# Editing an antibody Fv against 30S ribosomal protein S17

The target is 30S ribosomal protein S17 from the Parcubacteria group: MNKEERQKNIKKFQGQIVSTKMNASAVVEIVSIKTHAKYGKKYKSTRKYNCHNAGDQYRLGDKVTFIECRPMSKTKRWRIIAKTK

The starting Fv, its heavy and light chains each numbered sequentially: VH: DVQLQESGPSLVKPSQTLSLTCSVTGDSVTSNYWSWIRKFPGNRLEYMGYVSRNGRTHYNPSLKSRISITRDTSKNQYYLDLNSVTTEDTATYYCANGSGDYWGQGTLVTVSA VL: DIVLTQSPATLSVTPGNSVSLSCRASQSVMIFLHWYQQKSHESPRLLIKFASQLESGIPSRFSGSGSGTDFTLSINSVETEDFGMYFCQQNFTEIYTFGGGTKLEIK

Co-folded model of the target and the binder:
């Protein structure tokens, strides 16, 4: 990663679409495997993001890149910008 | 790979409906969202609207009472209908995919009596 | 509607020199600002998406910068095939808009 590109710090997130029920919207899920600090057991942690899906172009199951943006509506703070390679 | 081609009349009389076809090859019309854009004399571009991958439409409010964008999956085409045209609708009309990677060649439509 | 104001309207440059084209938005569009080139008798061609991402197949002498309201398209060492019109376009809001364009011409 080029130092000059990092200075334009638009944080990008990657996840998978788990719902496309709403118009121009997609729910994107990020799953991580965490270790419990006290007990040492592994567990799944998931977070879901309500993203703008321009033109409904991204589909259920797509792996996508998304960013935080100013709200498109009261509930949408996220927007999909690409499929993940 | 993906190619878009506009077709339709080059001359339309005032008060008539302007109807254009965009033929899509290399992609399915149901796999993307598809736009119409026009360029007026004097190089001003206007985004007219799109039909979404799910068949929903979104129109520029300045055109909302006059514009219709539809598609035909069997012919792999989508369409522009613009009602009640005036000479101010004279422009080059482009079809494009929603992200703007692919454009048709453009077709000049003149509205004249 | 978000108004995009491009400046200058015309930019004369000798091939080999570098130039910068400006696009200013009437309100923040974050990174949702894209740049197109249109040569005579051709359709618009996407150069830069999301303010700074170079489109596949576009020469590396093109670059984009900015966010919010102020954006720049830079061409390092202009070549003869670069002359033509350049437009910025925003898709941050539901009503997509274009700038008025900058004509890049030979000096």
């Amino acid at each position: 990663m080029n130092k000059e590109e990092r200075q334009k710090n638009i944080k990008k997130f990657q996840g998978q679409i788990v719902s496309t029920k709403m118009n121009a919207s997609a729910v994107v899920e990020i799953v991580s495997i965490k270790t419990h600090a006290k007990y040492g057991k592994k567990y799944k942690s998931t977070r879901k993001y309500n993203c703008h899906n321009a033109g409904d172009q991204y589909r259920l199951g797509d792996k996508v890149t998304f960013i935080e943006c100013r709200p498109m509506s009261k509930t949408k703070r996220w927007r999909i910008i690409a499929k993940t390679k | 790979d993906v190619q878009l081609q506009e077709s339709g009349p080059s001359l339309v009389k005032p008060s008539q409906t302007l109807s254009l076809t965009c033929s899509v090859t290399g992609d399915s019309v149901t796999s993307n969202y598809w736009s119409w854009i026009r360029k007026f004399p004097g190089n001003r571009l206007e985004y007219m609207g799109y039909v979404s991958r799910n068949g929903r439409t979104h129109y520029n409010p300045s055109l909302k009472s006059r514009i219709s964008i539809t598609r035909d999956t069997s012919k792999n085409q989508y369409y522009l209908d613009l009602n009640s045209v005036t000479t101010e609708d004279t422009a080059t009309y482009y079809c494009a995919n929603g992200s703007g990677d692919y454009w048709g060649q453009g077709t000049l439509v003149t509205v004249s009596a | 509607d978000i108004v995009l104001t491009q400046s200058p309207a015309t930019l004369s440059v000798t091939p080999g020199n570098s130039v910068s084209l400006s696009c200013r938005a009437s309100q923040s569009v974050m990174i949702f600002l894209h740049w197109y080139q249109q040569k005579s008798h051709e359709s618009p061609r996407l150069l830069i998406k999301f303010a700074s991402q170079l489109e596949s197949g576009i020469p590396s002498r093109f670059s984009g910068s900015g966010s919010g309201t102020d954006f720049t398209l830079s061409i390092n060492s202009v070549e003869t095939e670069d002359f033509g019109m350049y437009f910025c376009q925003q898709n941050f809001t539901e009503i997509y808009t274009f700038g008025g364009g900058t004509k890049l011409e030979i000096k």

Every structure and every change in binding described here is predicted by a computational model, not measured.

## Heavy T57A, light Q53E

After heavy T57A and light Q53E, the binder is predicted to bind much as before, so the starting design remains the reference. Heavy position 57 in CDR-H2 has no steady contact as either threonine or alanine. Light Gln53 in CDR-L2 only grazes target Lys12 and Ile81, and glutamate forms no lasting contact despite the nearby lysine. Light Ile31 also loses its packing on target Ile10, apparently at little cost.

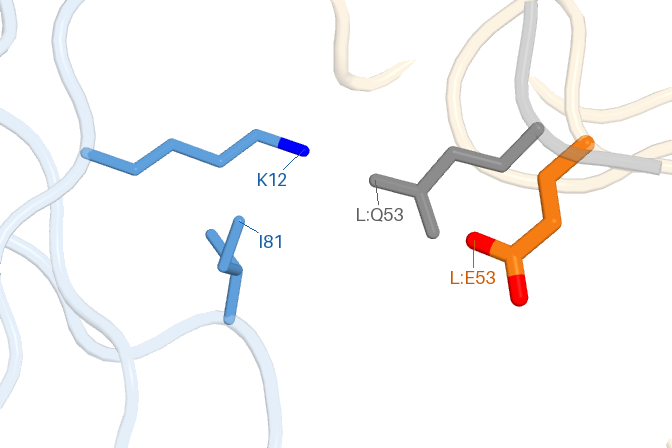
Light Q53E beside target Lys12 and Ile81, with the old side chain in gray, the new one in orange and target residues in blue. In every panel, a dashed line is a polar contact in that particular model; only those that persist from model to model count as bonds in the text.

## Heavy Y50R/R56L

For heavy Y50R/R56L, the predicted verdict is a loss. Heavy Tyr50 in CDR-H2 rests against target Gly55, whereas arginine finds no steady partner. Leucine at heavy 56 preserves the packing on target Asn23, to which heavy Asn54 gains a hydrogen bond. Glycine leaves its backbone exposed for a flat ring to lie on, so removing the tyrosine is a plausible cause, though the edits are not separated.

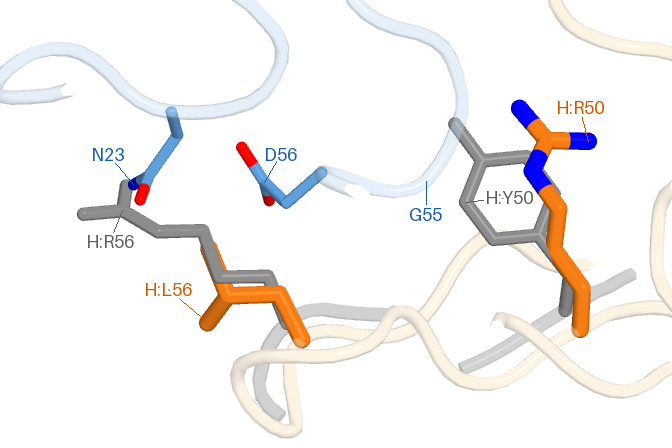
Heavy Y50R/R56L with target Asn23, Gly55 and Asp56.

## Heavy R53P, light F92V

The computed outcome for heavy R53P with light F92V, against the reference, is a large loss. The mutant cannot be placed on the target with confidence, so only the old contacts offer clues. Heavy Arg53 in CDR-H2 hydrogen-bonds to the backbone of target Gly55 and Asp56 and packs against Asp56 and Arg59. Light Phe92 in CDR-L3 lies on target Arg70 and makes a backbone hydrogen bond to Arg79. Proline lacks an amide hydrogen and constrains a loop, while valine has far less surface than phenylalanine; either could contribute.

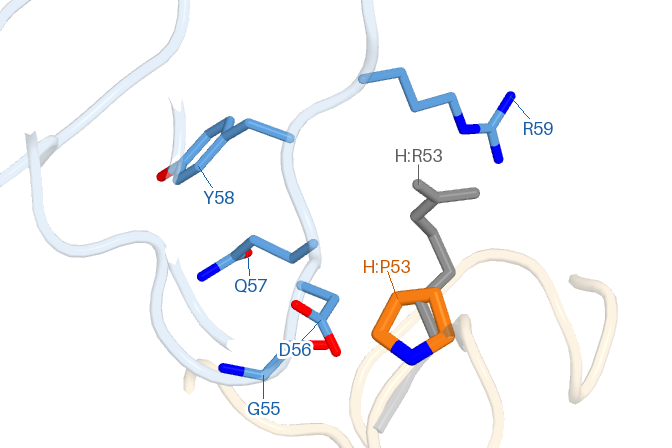
Heavy R53P laid onto the reference pose, beside target residues Gly55 to Arg59.

## Heavy N54R/S99T, light Q53W

Introduced into this binder, heavy N54R/S99T and light Q53W are a predicted improvement, and the mutant becomes the reference. Heavy Asn54 in CDR-H2 simply packs on target Asp56. Arginine keeps that contact and reaches the backbone of target Thr20, Lys21 and Met22, where its guanidinium group can donate hydrogen bonds to carbonyl oxygens. Light Trp53 replaces a glancing contact with packing on target Ile81 and Ala82, a nonpolar stretch of strand suited to a broad ring. Heavy Thr99 in CDR-H3 merely brushes target Gln57. The arginine and tryptophan are the likeliest contributors, but neither is tested alone.

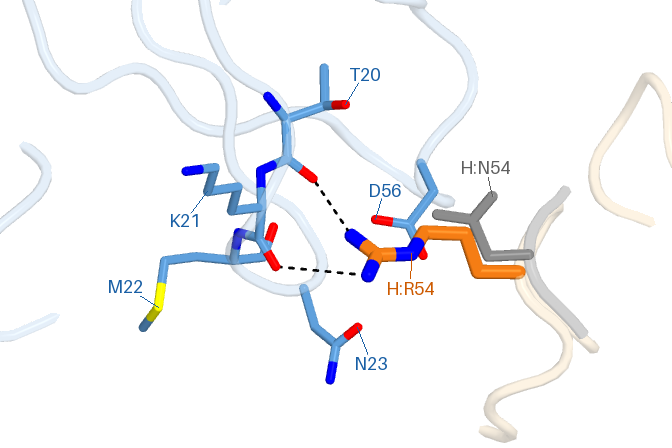
Heavy N54R with target Thr20, Lys21, Met22, Asn23 and Asp56.

## Heavy S52R/R54Y, light E94T

Heavy S52R/R54Y with light E94T, set against the reference, leaves a large predicted advantage to the reference. Heavy Ser52 in CDR-H2 sits against target Gly55 and hydrogen-bonds to Asp56. Arginine forms a salt bridge with that aspartate, but the pose shifts and heavy Arg56 leaves target Asn23. Heavy Tyr54 loses the bonds to the target's Thr20–Met22 backbone, and light Thr94 in CDR-L3 loses the glutamate's bond to target His52. A new salt bridge evidently need not compensate for disturbed contacts around it.

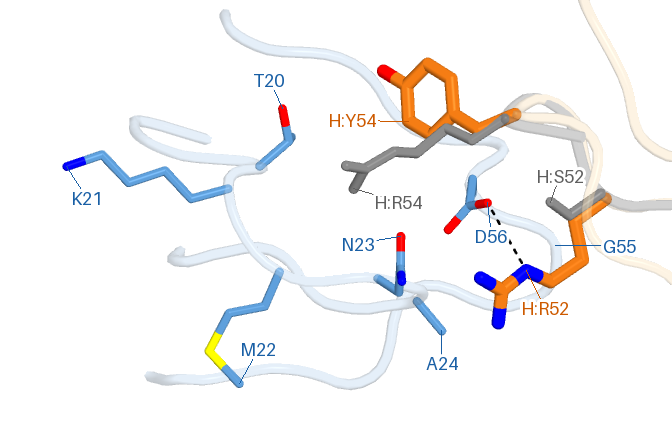
Heavy S52R/R54Y with target residues Thr20 to Ala24, Gly55 and Asp56.

## Heavy R54Y, light S52Q/Y96K

After heavy R54Y and light S52Q/Y96K, the binder is predicted to bind more loosely than the reference. Heavy Tyr54 packs on target Asp56 and hydrogen-bonds to Thr20, but its hydroxyl does not reproduce the arginine's bonds along the backbone. Light Lys96 in CDR-L3 gives up a faint contact with target Ala54. Light Gln52 in CDR-L2 newly touches target Gln7, and light Ser28 gains a backbone bond to target Arg70, yet these additions do not suffice. The loss of heavy Arg54, shared with the previous mutant, is the leading suspect.

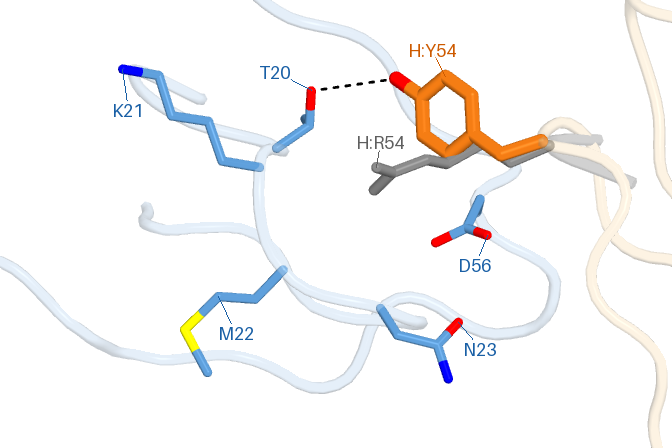
Heavy R54Y with target residues Thr20 to Asn23 and Asp56.

## Light M30Q/L54D

Light M30Q/L54D is scored as neutral for predicted binding and is not kept. In CDR-L1, glutamine retains the methionine's packing on target Cys69 and adds a hydrogen bond to the Arg70 backbone. Light Asp54 in CDR-L2 reaches target Lys3, and heavy Ser31 gains a backbone bond to target Arg59. The added contacts do not explain the unchanged result, although polar groups must shed water to pair and often gain little overall.

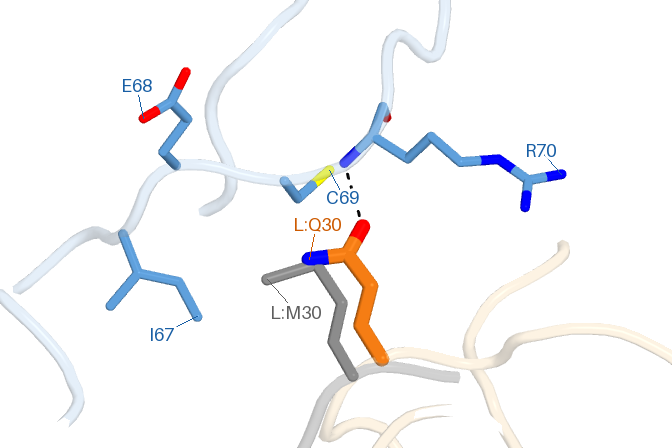
Light M30Q with target Ile67, Glu68, Cys69 and Arg70.

## Heavy R53G, light F50Y

With the reference as the point of comparison, the modelled outcome for heavy R53G and light F50Y is a loss. Glycine keeps the backbone-to-backbone bond with target Gly55 but gives up the bond to Asp56 and the packing on Asp56 and Arg59. Light Tyr50 in CDR-L2 still packs on target Ile81 and adds a bond to its backbone. Heavy Arg53 therefore seems useful despite lying near the like charge of target Arg59, perhaps because it both covers the surface and leaves the loop less flexible than glycine does.

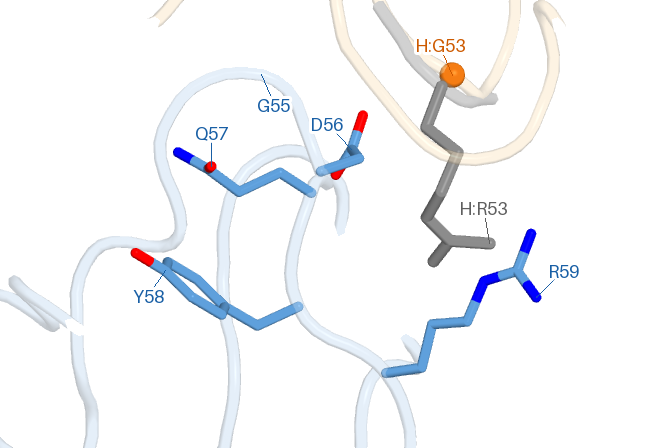
Heavy R53G beside target residues Gly55 to Arg59.

## Light M30S/N91T

In this binder, light M30S/N91T is a predicted improvement and becomes the new reference. Both edited residues actually do less: Ser30 only skims target Ile10, Ile67 and Cys69, and Thr91 in CDR-L3 loses the asparagine's backbone bond to target Arg79. The gains appear next door, where light Phe92 extends its packing to target Cys69 and Arg79 and light Ser28 makes a backbone bond to target Arg70. The pair may let the two loops settle more closely, though the share of each edit is unknown.

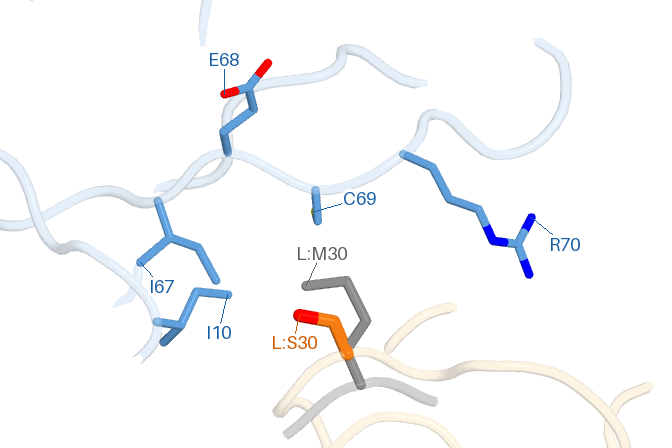
Light M30S with target Ile10 and residues Ile67 to Arg70.

## Heavy Y33Q/S52Y, light F32W

Between the reference and heavy Y33Q/S52Y with light F32W, the computed advantage lies heavily with the reference. No reliable pose emerges for the mutant. Glutamine removes the CDR-H1 ring that covers target Ala54, Gly55 and Gln57, while tyrosine puts bulk where heavy Ser52 meets target Gly55 and Asp56. Tryptophan enlarges light Phe32 in CDR-L1, which fits against target Ile67, Arg79 and Ile81. Lost packing and crowding are both plausible, and cannot be told apart here.

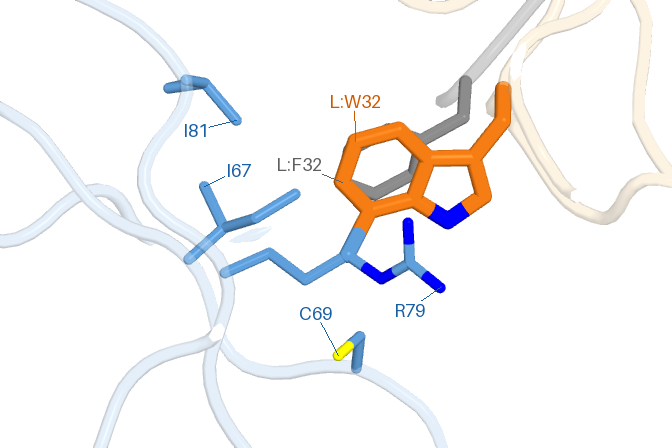
Light F32W with target Ile67, Cys69, Arg79 and Ile81.

## Heavy Y33W, light E94P

After heavy Y33W and light E94P, binding is expected to stay about the same, and the reference stands. Tryptophan covers target Ala54, Gly55 and Gln57 just as tyrosine does, suggesting that this surface accepts a larger ring. Light position 94 has no steady contact in either design. New packing of heavy Ser52 on target Asp56 and of light Thr93 on target Met72 brings no evident benefit.

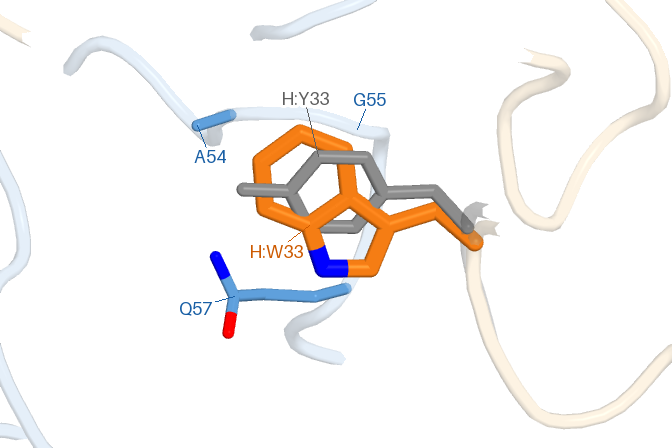
Heavy Y33W with target Ala54, Gly55 and Gln57.

## Heavy S52P, light S30A/F50I

The predicted verdict on heavy S52P with light S30A/F50I is a large loss. Proline still touches target Gly55 but cannot make the serine's bond to Asp56. Nearby, heavy Arg54 loses its bond to the target Lys21 backbone and heavy Arg56 leaves target Asn23, which suggests a distorted CDR-H2. Light Ala30 just grazes target Cys69, and light Ile50 maintains packing on target Ile81. Light Thr91 gains a backbone bond to target Arg79, while light Ser28 loses its bond to Arg70.

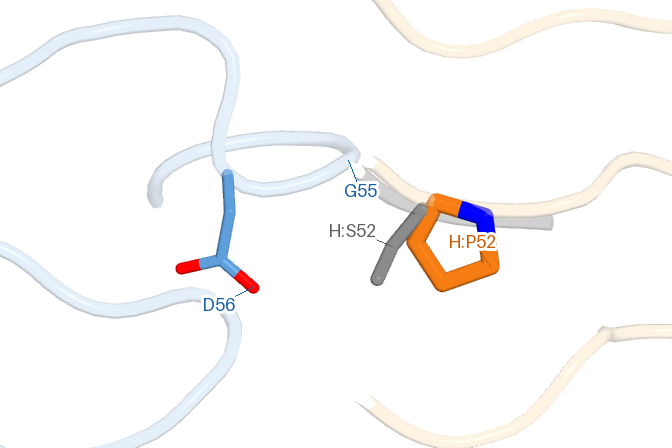
Heavy S52P with target Gly55 and Asp56.

## Heavy S31G/Y33F, light F92I

Relative to the reference, the modelled outcome for heavy S31G/Y33F and light F92I is a wash, and the edits are dropped. Heavy Gly31 in CDR-H1 loses the backbone bond to target Arg59. Heavy Phe33 keeps the tyrosine's packing, so the hydroxyl appears dispensable. Light Ile92 retains target Cys69 and the backbone bond to Arg79, but no longer packs on Arg70, Met72 or Arg79, and light Ser28 loses its bond to Arg70. Light Phe32 picks up target Cys69, which may partly explain why so much lost contact is tolerated.

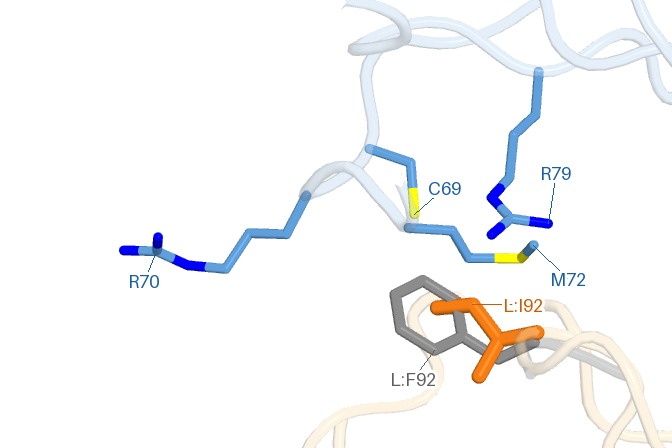
Light F92I with target Cys69, Arg70, Met72 and Arg79.

## Heavy S52A, light S28R

Introduced together, heavy S52A and light S28R are a neutral change for predicted binding and are not carried forward. Alanine stays against target Gly55 without bonding to Asp56, and light Arg28 in CDR-L1 loses the bond to target Arg70. Neither hydrogen bond seems essential. Since arginine, tyrosine and proline at heavy 52 all accompany large losses, small size and an unconstrained backbone probably matter more there than the hydroxyl.

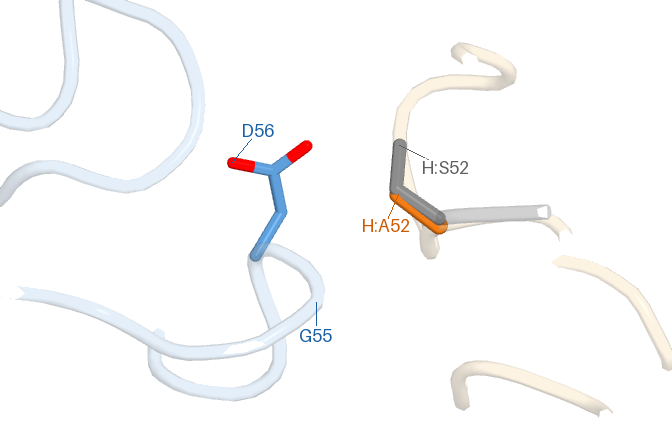
Heavy S52A with target Gly55 and Asp56.

## Heavy R54S, light I31F/F92V

Heavy R54S with light I31F/F92V, compared with the reference, gives the reference a large predicted advantage. Heavy Ser54 hydrogen-bonds to target Asp56 but no longer reaches Thr20 or Lys21. Light Phe31 in CDR-L1 keeps target Ile10 and loses Ile67, while light Val92 retains only its backbone bond to target Arg79. The pose shifts, parting light Trp53 from target Ala82 and light Ser28 from Arg70. Heavy Arg53 gains target Gln57 and light Thr91 bonds to target Arg79, but with both chains giving up contacts, no single edit can be blamed.

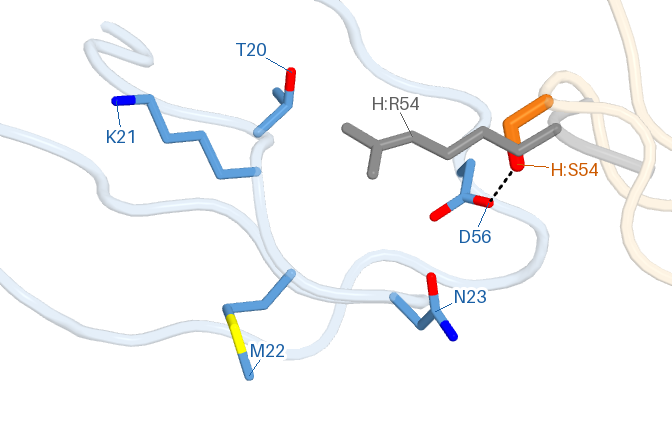
Heavy R54S with target residues Thr20 to Asn23 and Asp56.

## What the target asks of a binder

The best design combines heavy N54R/S99T with light M30S/Q53W/N91T. It is predicted to bind far better than the starting Fv, through an interface modelled with moderate confidence.

Its sequence is: VH: DVQLQESGPSLVKPSQTLSLTCSVTGDSVTSNYWSWIRKFPGNRLEYMGYVSRRGRTHYNPSLKSRISITRDTSKNQYYLDLNSVTTEDTATYYCANGTGDYWGQGTLVTVSA VL: DIVLTQSPATLSVTPGNSVSLSCRASQSVSIFLHWYQQKSHESPRLLIKFASWLESGIPSRFSGSGSGTDFTLSINSVETEDFGMYFCQQTFTEIYTFGGGTKLEIK

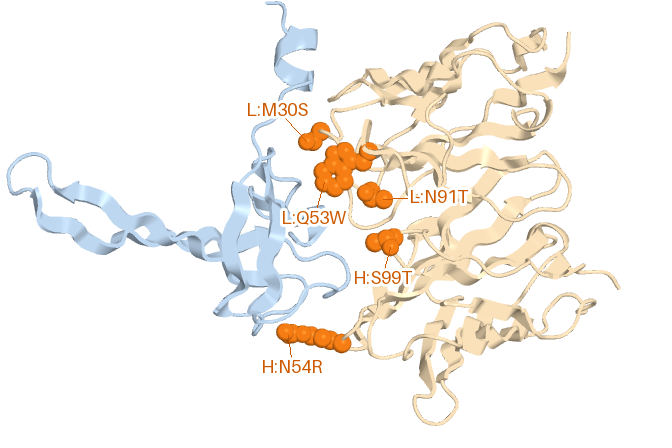
The final complex, with the target in pale blue, the binder in pale orange and side chains that differ from the start as orange spheres.

On the heavy chain, the predictions favor a close fit to the target loop from Ala54 to Arg59. They support an aromatic ring at heavy 33, serine or alanine at heavy 52, and arginine at heavy 53. Heavy 54 is best served by arginine, a long hydrogen-bond donor that reaches the backbone of target Thr20 and Lys21.

On the light chain, they favor nonpolar coverage of the target's strands, with Ile31 and Phe32 on target Ile67, and Phe32, Phe50 and Trp53 around target Ile81. Light Phe92 spans target Cys69, Arg70, Met72 and Arg79, although isoleucine appears tolerable. Light Ser30 and Thr91 are favored as a pair, apparently for how they seat their neighbors.

With the caution that every mutant carries several edits, the predictions argue against bulk or proline at heavy 52, glycine or proline at heavy 53, tyrosine or serine at heavy 54, and valine at light 92. They also discourage giving up the rings at heavy 33 and 50, or pursuing an extra polar bond at the expense of the surrounding fit.